The target is a STAS/SEC14 domain-containing protein from Sphingomonadaceae.

Target sequence: MRKLEGFFDVSYDSSRKLIKITTYGFWNLQVVEQFAQAIADISRVADDGCDTLLNTCRTEIHTLEVSEALGRISYPNRDANSGRIAIVSPSMLLRMQTKRIQPPDGNFGYFDTEQEALQWLAAA

Starting nanobody, numbered sequentially along its chain: EVQLVESGGRLVRTGGSLRLSCAASGFTFGDYAMGWFRQAPGKEREVVAAISAGGNNTWHADFVKGRFTISRDNAKNTVYLQMNSLKPEDTAVYYCAASRRFYTILEENFDYWGQGTQVTVSS

Structure prediction before any mutation:
């Protein structure tokens, strides 16, 4: 019955101008708040126009409350030509949740594998 | 020339408290996530707590929640583990570790490791 507690890791690869985020487990509102803080922190060091890779492969389906809270996060977009956001989400249900909360003007791609996502990010 | 030096490990009685310190040098401390790990005899090493590079995110394993607190002082290049309500099960070598990532709890993402400090909790 109990699920793995939610967590995430975050890095920035300046040579690729790529923010890499991996999410895990069953999230609650505290993890969402921590995630929002981490996004704000990495945005202060990331280069303008960088891409983002978000890997959700090991993440459980969110409750409605968590999904709505994720939708309220202000994701930094430094100009109208901001980088692409590649989301690795092989779970159909989690992918649907993520699509419902994504900003309407973002340049998003959804993929089953990290290799496909990285290939899309490498394409000019 | 990266160095992580743990200190503060000693023998304490059940219910006691300890504060572990880890002094870091040879890298830009504020750019690195930090973690505490432990290894008891005959057991695999396990993550105890982690803290993000800026200090704004912390994580604690369930077996230490409410008893241990990770913190960092970036001006002193030091990460701490405050250990309260100690139990015999907490007996282990405690390791400080640093990661080039901004935040992680996964052992494979930690690049630099200290030599460890022994904590022994007697009944």

All structures and binding outcomes here are computed predictions rather than measurements.

## Trial 1

Problem: What happens when N57R in the binder's CDR2 loop is paired with L106R in CDR3?

Solution: Predicted binding is far weaker. Binder Asn57 originally rests against target Gln34, and Leu106 against target Phe7 and Tyr24. The variant cannot be placed reliably. Charged arginine may suit that aromatic patch poorly, but either edit could be responsible.

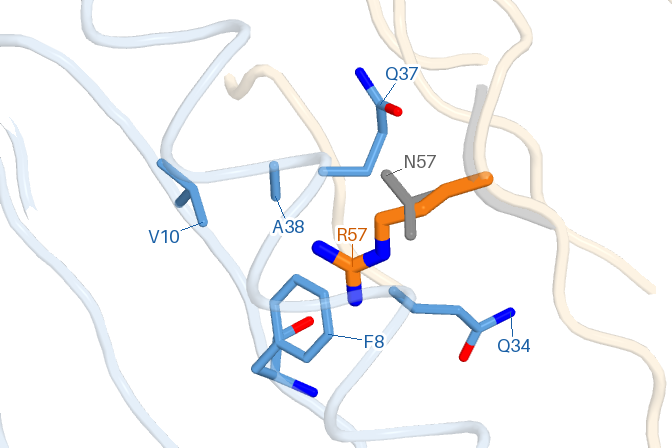
N57R is overlaid on the earlier pose, with the old side chain gray, the new one orange and target residues, including Gln34, Gln37 and Ala38, blue. These views use one predicted model apiece and draw its polar contacts as dashes; the text counts only contacts that most of the models share.

## Trial 2

Problem: How does F102I, in CDR3, affect the starting design?

Solution: Predicted affinity falls. The backbone hydrogen bond to target Val10 survives, but Ile102 lies against the target's strand residues Val10 and Ser11, whereas Phe102 reaches Ile42 on a helix. That longer reach probably matters.

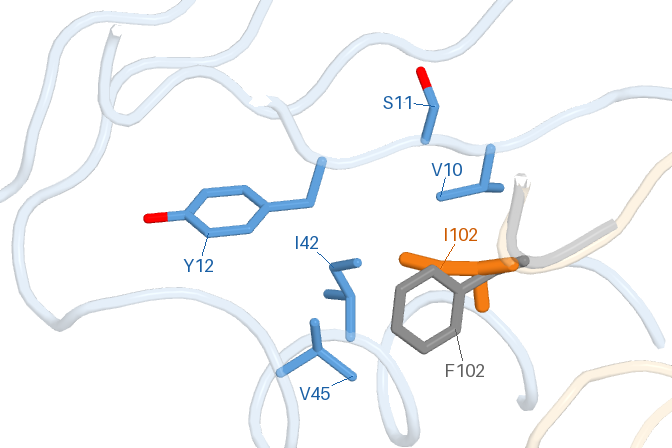
F102I is shown with target Val10, Ser11 and Ile42.

## Trial 3

Problem: R101L and T104K move a positive charge along CDR3. What follows?

Solution: The modelled interaction gets much weaker. In the working design, Arg101 touches target Ser11 and Thr104 touches target Asp9, along one strand. With no dependable pose for the variant, the loss cannot be traced to either contact.

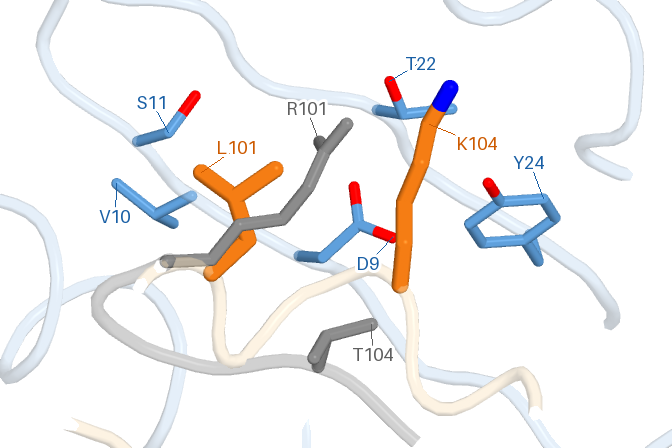
R101L and T104K are overlaid on the earlier pose near target Asp9 and Ser11.

## Trial 4

Problem: I105M trades a branched CDR3 side chain for a flexible one. How does it fare?

Solution: Predicted binding is weaker. Both residues sit against target Phe7, so the contacts do not explain the difference. The stiffer isoleucine may fit the ring more snugly.

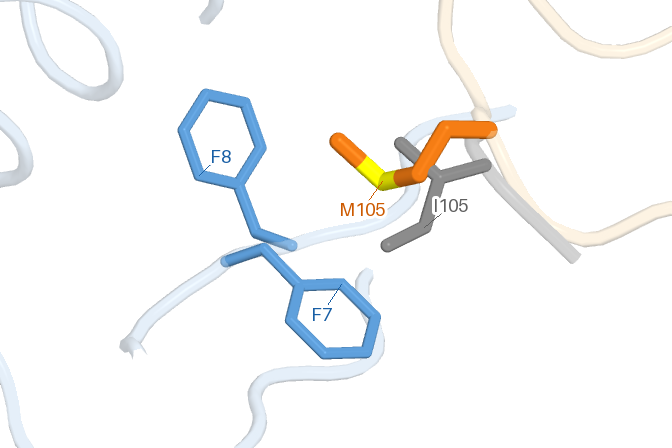
I105M appears beside target Phe7 and Phe8.

## Trial 5

Problem: What does exchanging aromatic residues with Y103W do in CDR3?

Solution: It is predicted to be severely damaging. Binder Tyr103 leans on target Phe8 and shares a backbone hydrogen bond with target Val10. The tryptophan variant finds no convincing placement, perhaps because its double ring is too bulky so near the paired backbones.

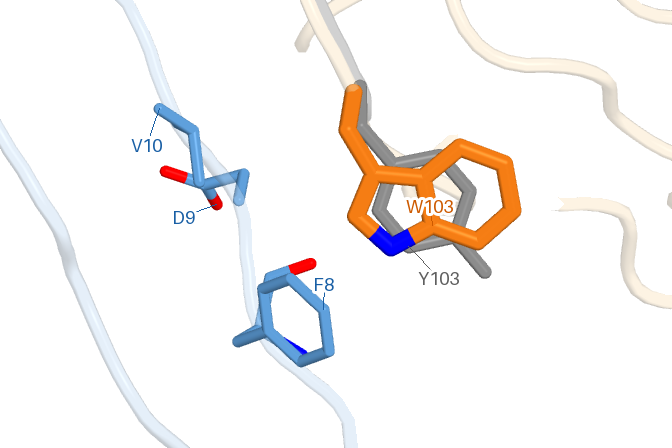
Y103W is shown with target Phe8, Asp9 and Val10.

## Trial 6

Problem: How does the working design respond to F102N with Y103N?

Solution: Predicted affinity falls steeply. The original rings meet target Ile42 and Phe8, respectively, while their backbones bond to target Val10. The variant's position is uncertain. Small, polar asparagines probably cannot replace that hydrophobic surface, though their separate effects are unknown.

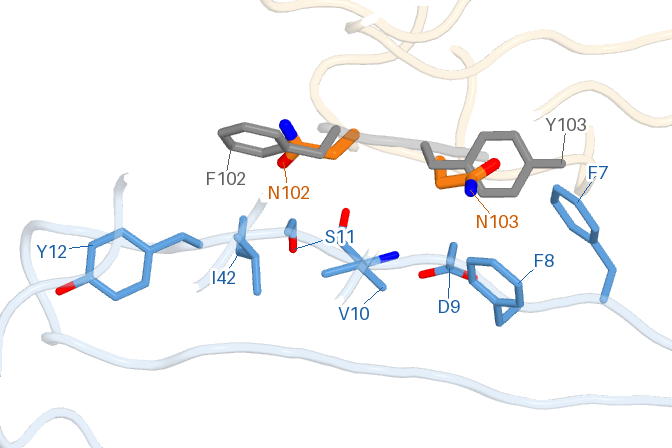
F102N and Y103N appear with target Phe8, Val10 and Ile42.

## Trial 7

Problem: T104S removes a methyl group from CDR3 and keeps the hydroxyl. What is the result?

Solution: Predicted binding is much weaker. Binder Thr104 nestles against target Asp9, while the serine variant has no reliable pose. Threonine's methyl may fill a small space or steady the loop, so even a conservative edit can be costly.

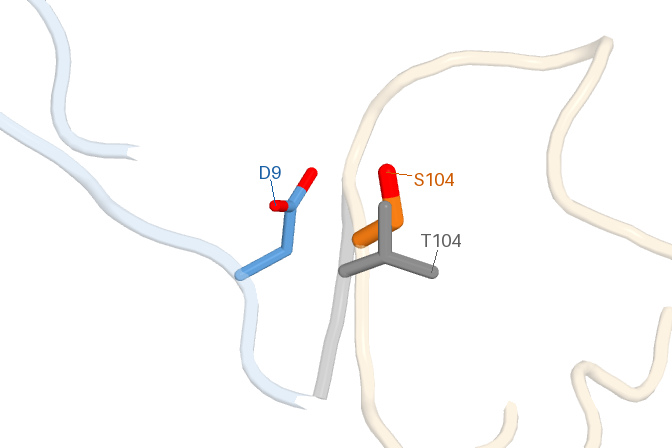
T104S is overlaid on the earlier pose beside target Asp9.

## Trial 8

Problem: What comes of combining Y103R and I105L?

Solution: The modelled interaction gets far weaker. Binder Tyr103 and Ile105 cover target Phe8 and Phe7, and no clear arrangement emerges once they are replaced. A charge beside these rings could be unfavorable, as could leucine's different branching.

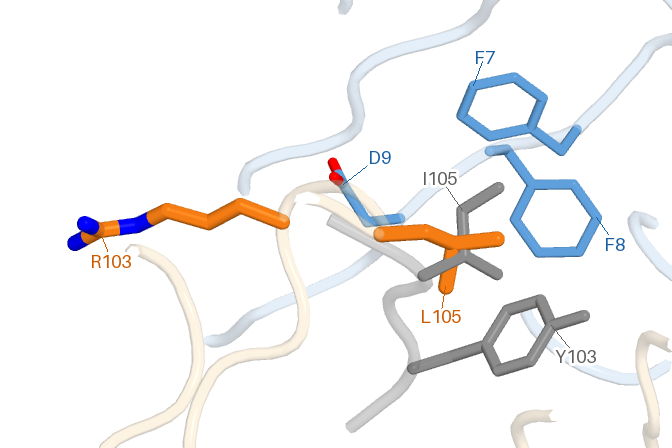
Y103R and I105L are overlaid on the earlier pose near target Phe7 and Phe8.

## Trial 9

Problem: How do N56K in CDR2 and I105W in CDR3 fare together?

Solution: The pair is predicted to be highly damaging. Binder Asn56 touches Gln37 and hydrogen-bonds to Asp41 on the target helix, while Ile105 meets target Phe7. Lysine could in principle pair with Asp41, but the variant gives no trustworthy pose. Either larger side chain might crowd the interface.

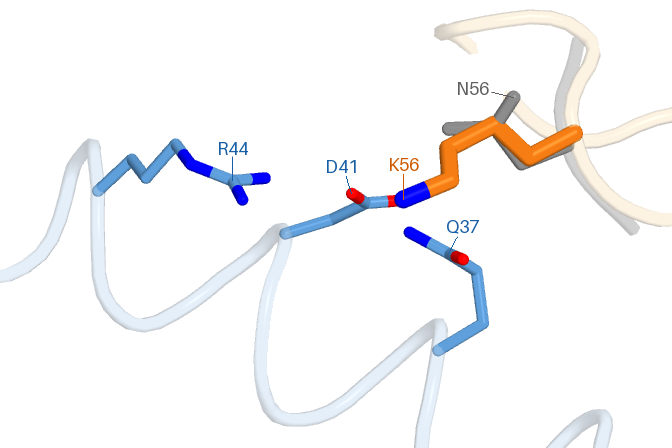
N56K is overlaid on the earlier pose near target Gln37, Asp41 and Arg44.

## Trial 10

Problem: N56D keeps the side chain's size and makes it acidic. What happens?

Solution: Predicted affinity falls sharply, and the binder's placement becomes uncertain. Asn56 can donate a hydrogen bond to target Asp41. Aspartate lacks that donor and would bring two negative charges together, a likely cause of the loss.

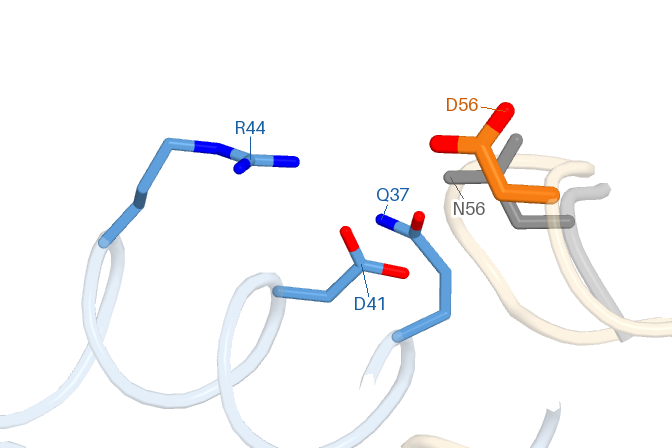
N56D is shown with target Gln37, Asp41 and Arg44.

## Trial 11

Problem: What is the effect of N56Y together with T104I?

Solution: Predicted binding is far weaker. Both edits replace compact polar residues next to target acids, Asp41 and Asp9 respectively. Larger, more hydrophobic groups may suit those sites poorly, but there is no credible pose to check, and neither edit is isolated.

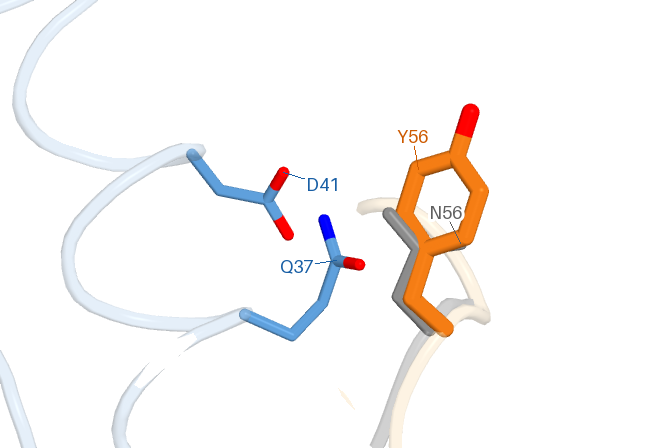
N56Y is overlaid on the earlier pose beside target Gln37 and Asp41.

## Trial 12

Problem: N57H and W59Y both alter CDR2. How does the variant compare?

Solution: The modelled interaction gets much weaker. Beforehand, binder Asn57 touches target Gln34 and Trp59 has no consistent partner; afterward, the pose is unresolved. Histidine may fit badly, or Trp59 may support the loop, but the contacts cannot decide.

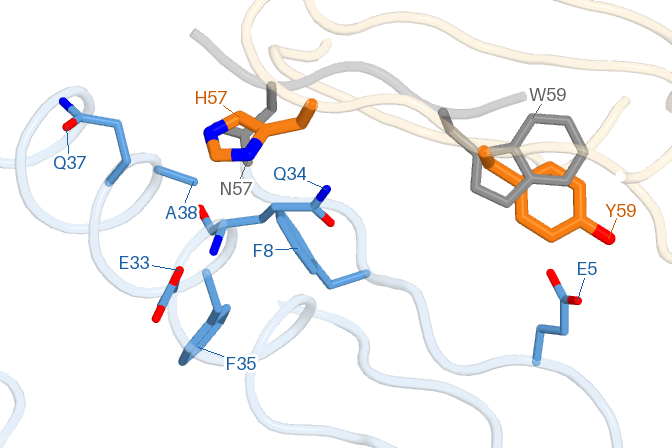
N57H and W59Y appear with target Glu5, Phe8 and Gln34.

## Trial 13

Problem: F102Y adds a hydroxyl to a CDR3 ring. What does it do?

Solution: Predicted binding is far stronger, and this variant replaces the start as the working design. Tyr102 keeps the backbone bond to target Val10 and the contact with Ile42, and now also touches and hydrogen-bonds to target Asp41. The ring apparently preserves the reach from strand to helix while delivering a donor to the acid.

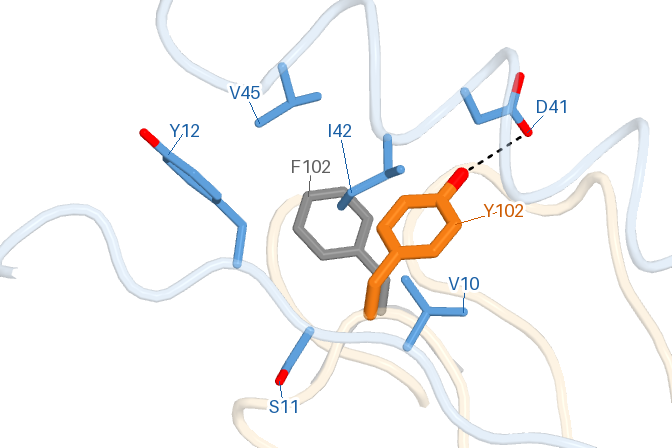
F102Y is shown with target Val10, Asp41 and Ile42.

## Trial 14

Problem: With Tyr102 in place, what follows from N57V and Y103M?

Solution: Predicted affinity rises, and both edits join the working design. Binder Asn57, which at this stage hydrogen-bonds to the backbone of target Gln34 and touches Ala38, gives way to a valine lying against Gln34, Gln37 and Ala38. Met103 meets target Phe7 where tyrosine met Phe8, and keeps the backbone bond to Val10.

Nearby, binder Trp59 gains contact with target Phe7 and Ile105 with target Tyr24, while Leu106 leaves Phe7. Better nonpolar packing may explain the gain, but neither edit can be credited alone.

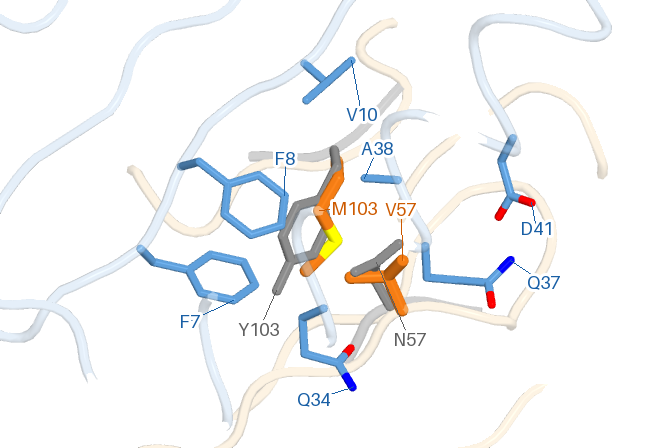
N57V and Y103M appear with target Phe7, Phe8, Gln34, Gln37 and Ala38.

## Trial 15

Problem: M103R and N109R put two more arginines in CDR3. What is the outcome?

Solution: They are predicted to be very damaging. Binder Met103 rests on target Phe7 and Asn109 hydrogen-bonds to target Asp9, whereas the variant has no well-defined pose. Any attraction to Asp9 seems outweighed, possibly by bulk or by charge beside the ring.

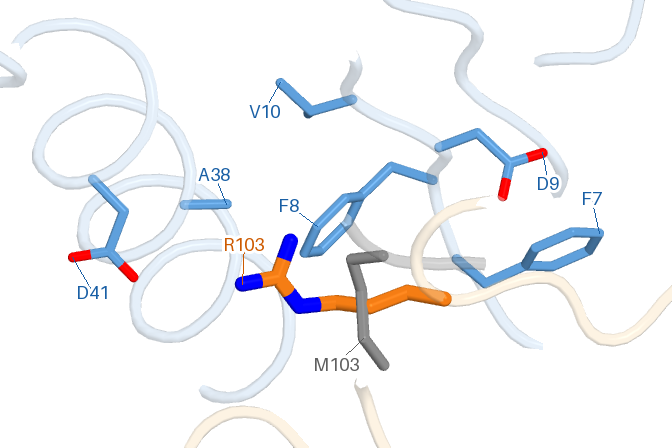
M103R is shown with target Phe7, Phe8 and Val10.

## Trial 16

Problem: How does N109D fare on its own?

Solution: Predicted affinity falls a long way. The hydrogen bond to target Asp9 is replaced by a close approach of like charges, and binder Thr104 also loses its packing against Asp9. Repulsion plausibly pushes this part of CDR3 off the strand.

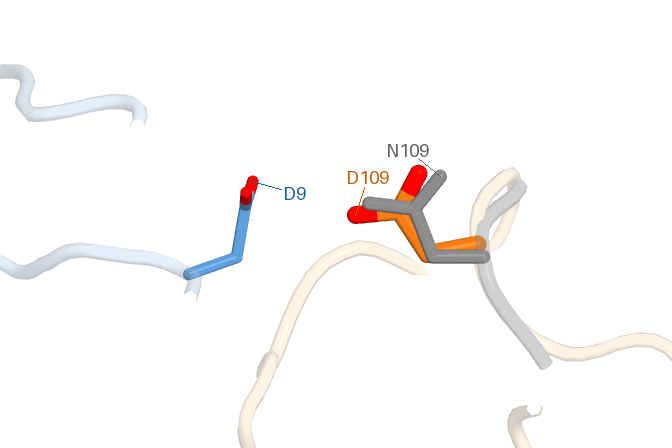
N109D appears beside target Asp9.

## Trial 17

Problem: What does V57H do to the working design?

Solution: Predicted binding is much weaker. His57 keeps valine's contacts with target Gln37 and Ala38, loses Gln34 and hydrogen-bonds to Asp41. Meanwhile, binder Asn56 loses both its Asp41 bond and its Gln37 contact, and Arg101 leaves target Ser11.

A new backbone hydrogen bond from binder Ile105 to target Tyr24 and a salt bridge from binder Glu108 to target Arg58 do not compensate. Histidine appears to gain its bond at its neighbor's expense.

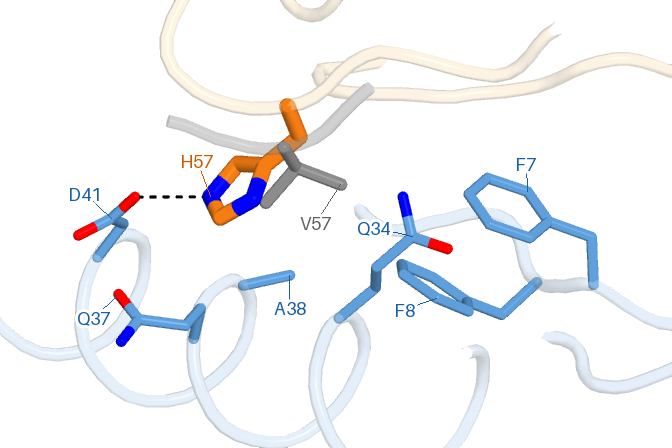
V57H is shown with target Gln34, Gln37, Ala38 and Asp41.

## Trial 18

Problem: What happens when W59V accompanies L106R?

Solution: The modelled interaction gets far weaker. Binder Trp59 lies against target Glu5 and Phe7, but Val59 meets target Tyr12 and Val45, suggesting a shifted pose. Arg106 has no lasting partner where leucine touched target Tyr24, and binder Asn56 loses target Gln37. Either edit may loosen the hold on the aromatic patch.

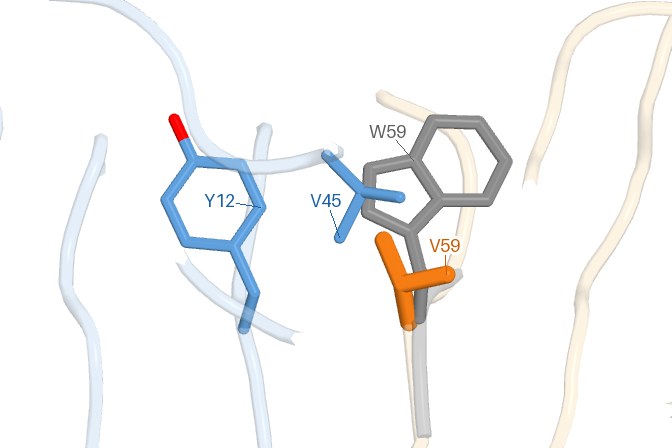
W59V appears near target Tyr12 and Val45, with the old binder overlaid on the new pose.

## What the target favors

The best design overall comes from trial 14 and carries N57V, F102Y and Y103M. Its predicted binding is far stronger than the start's, and its interface is modelled with confidence.

Final sequence: EVQLVESGGRLVRTGGSLRLSCAASGFTFGDYAMGWFRQAPGKEREVVAAISAGGNVTWHADFVKGRFTISRDNAKNTVYLQMNSLKPEDTAVYYCAASRRYMTILEENFDYWGQGTQVTVSS

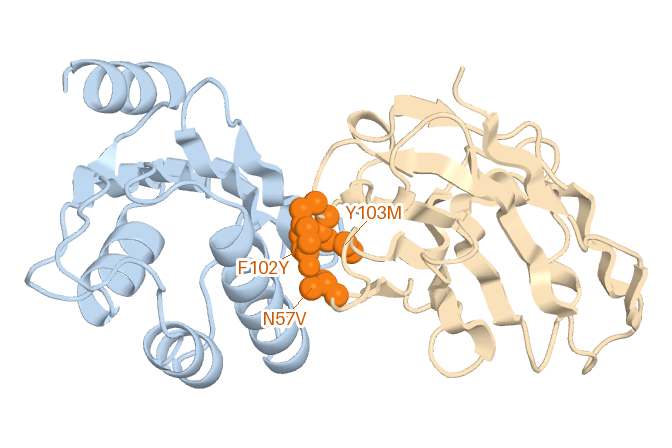
The final complex shows the target in pale blue and the binder in pale orange, with side chains that differ from the start as orange spheres.

The predictions favor a CDR3 whose backbone pairs with target Val10 through positions 102 and 103. Tyrosine at 102 gives the clearest single gain, reaching target Ile42 and bonding to Asp41. Compact, neutral polar residues also suit the target's acids: binder Asn56 faces Asp41, while Thr104 and Asn109 face Asp9.

Elsewhere the predictions favor hydrophobic side chains. Binder Val57 lies along the helix, and Trp59, Met103, Ile105 and Leu106 cover the patch formed by target Phe7 and Tyr24. The gain from Val57 and Met103 is seen only as a pair.

The single edits to avoid, by these predictions, are aspartate at binder position 56 or 109, histidine at 57, isoleucine at 102, tryptophan at 103, serine at 104 and methionine at 105. Every variant introducing arginine or lysine also has much weaker predicted binding, although each carries two edits, so charge alone cannot be blamed.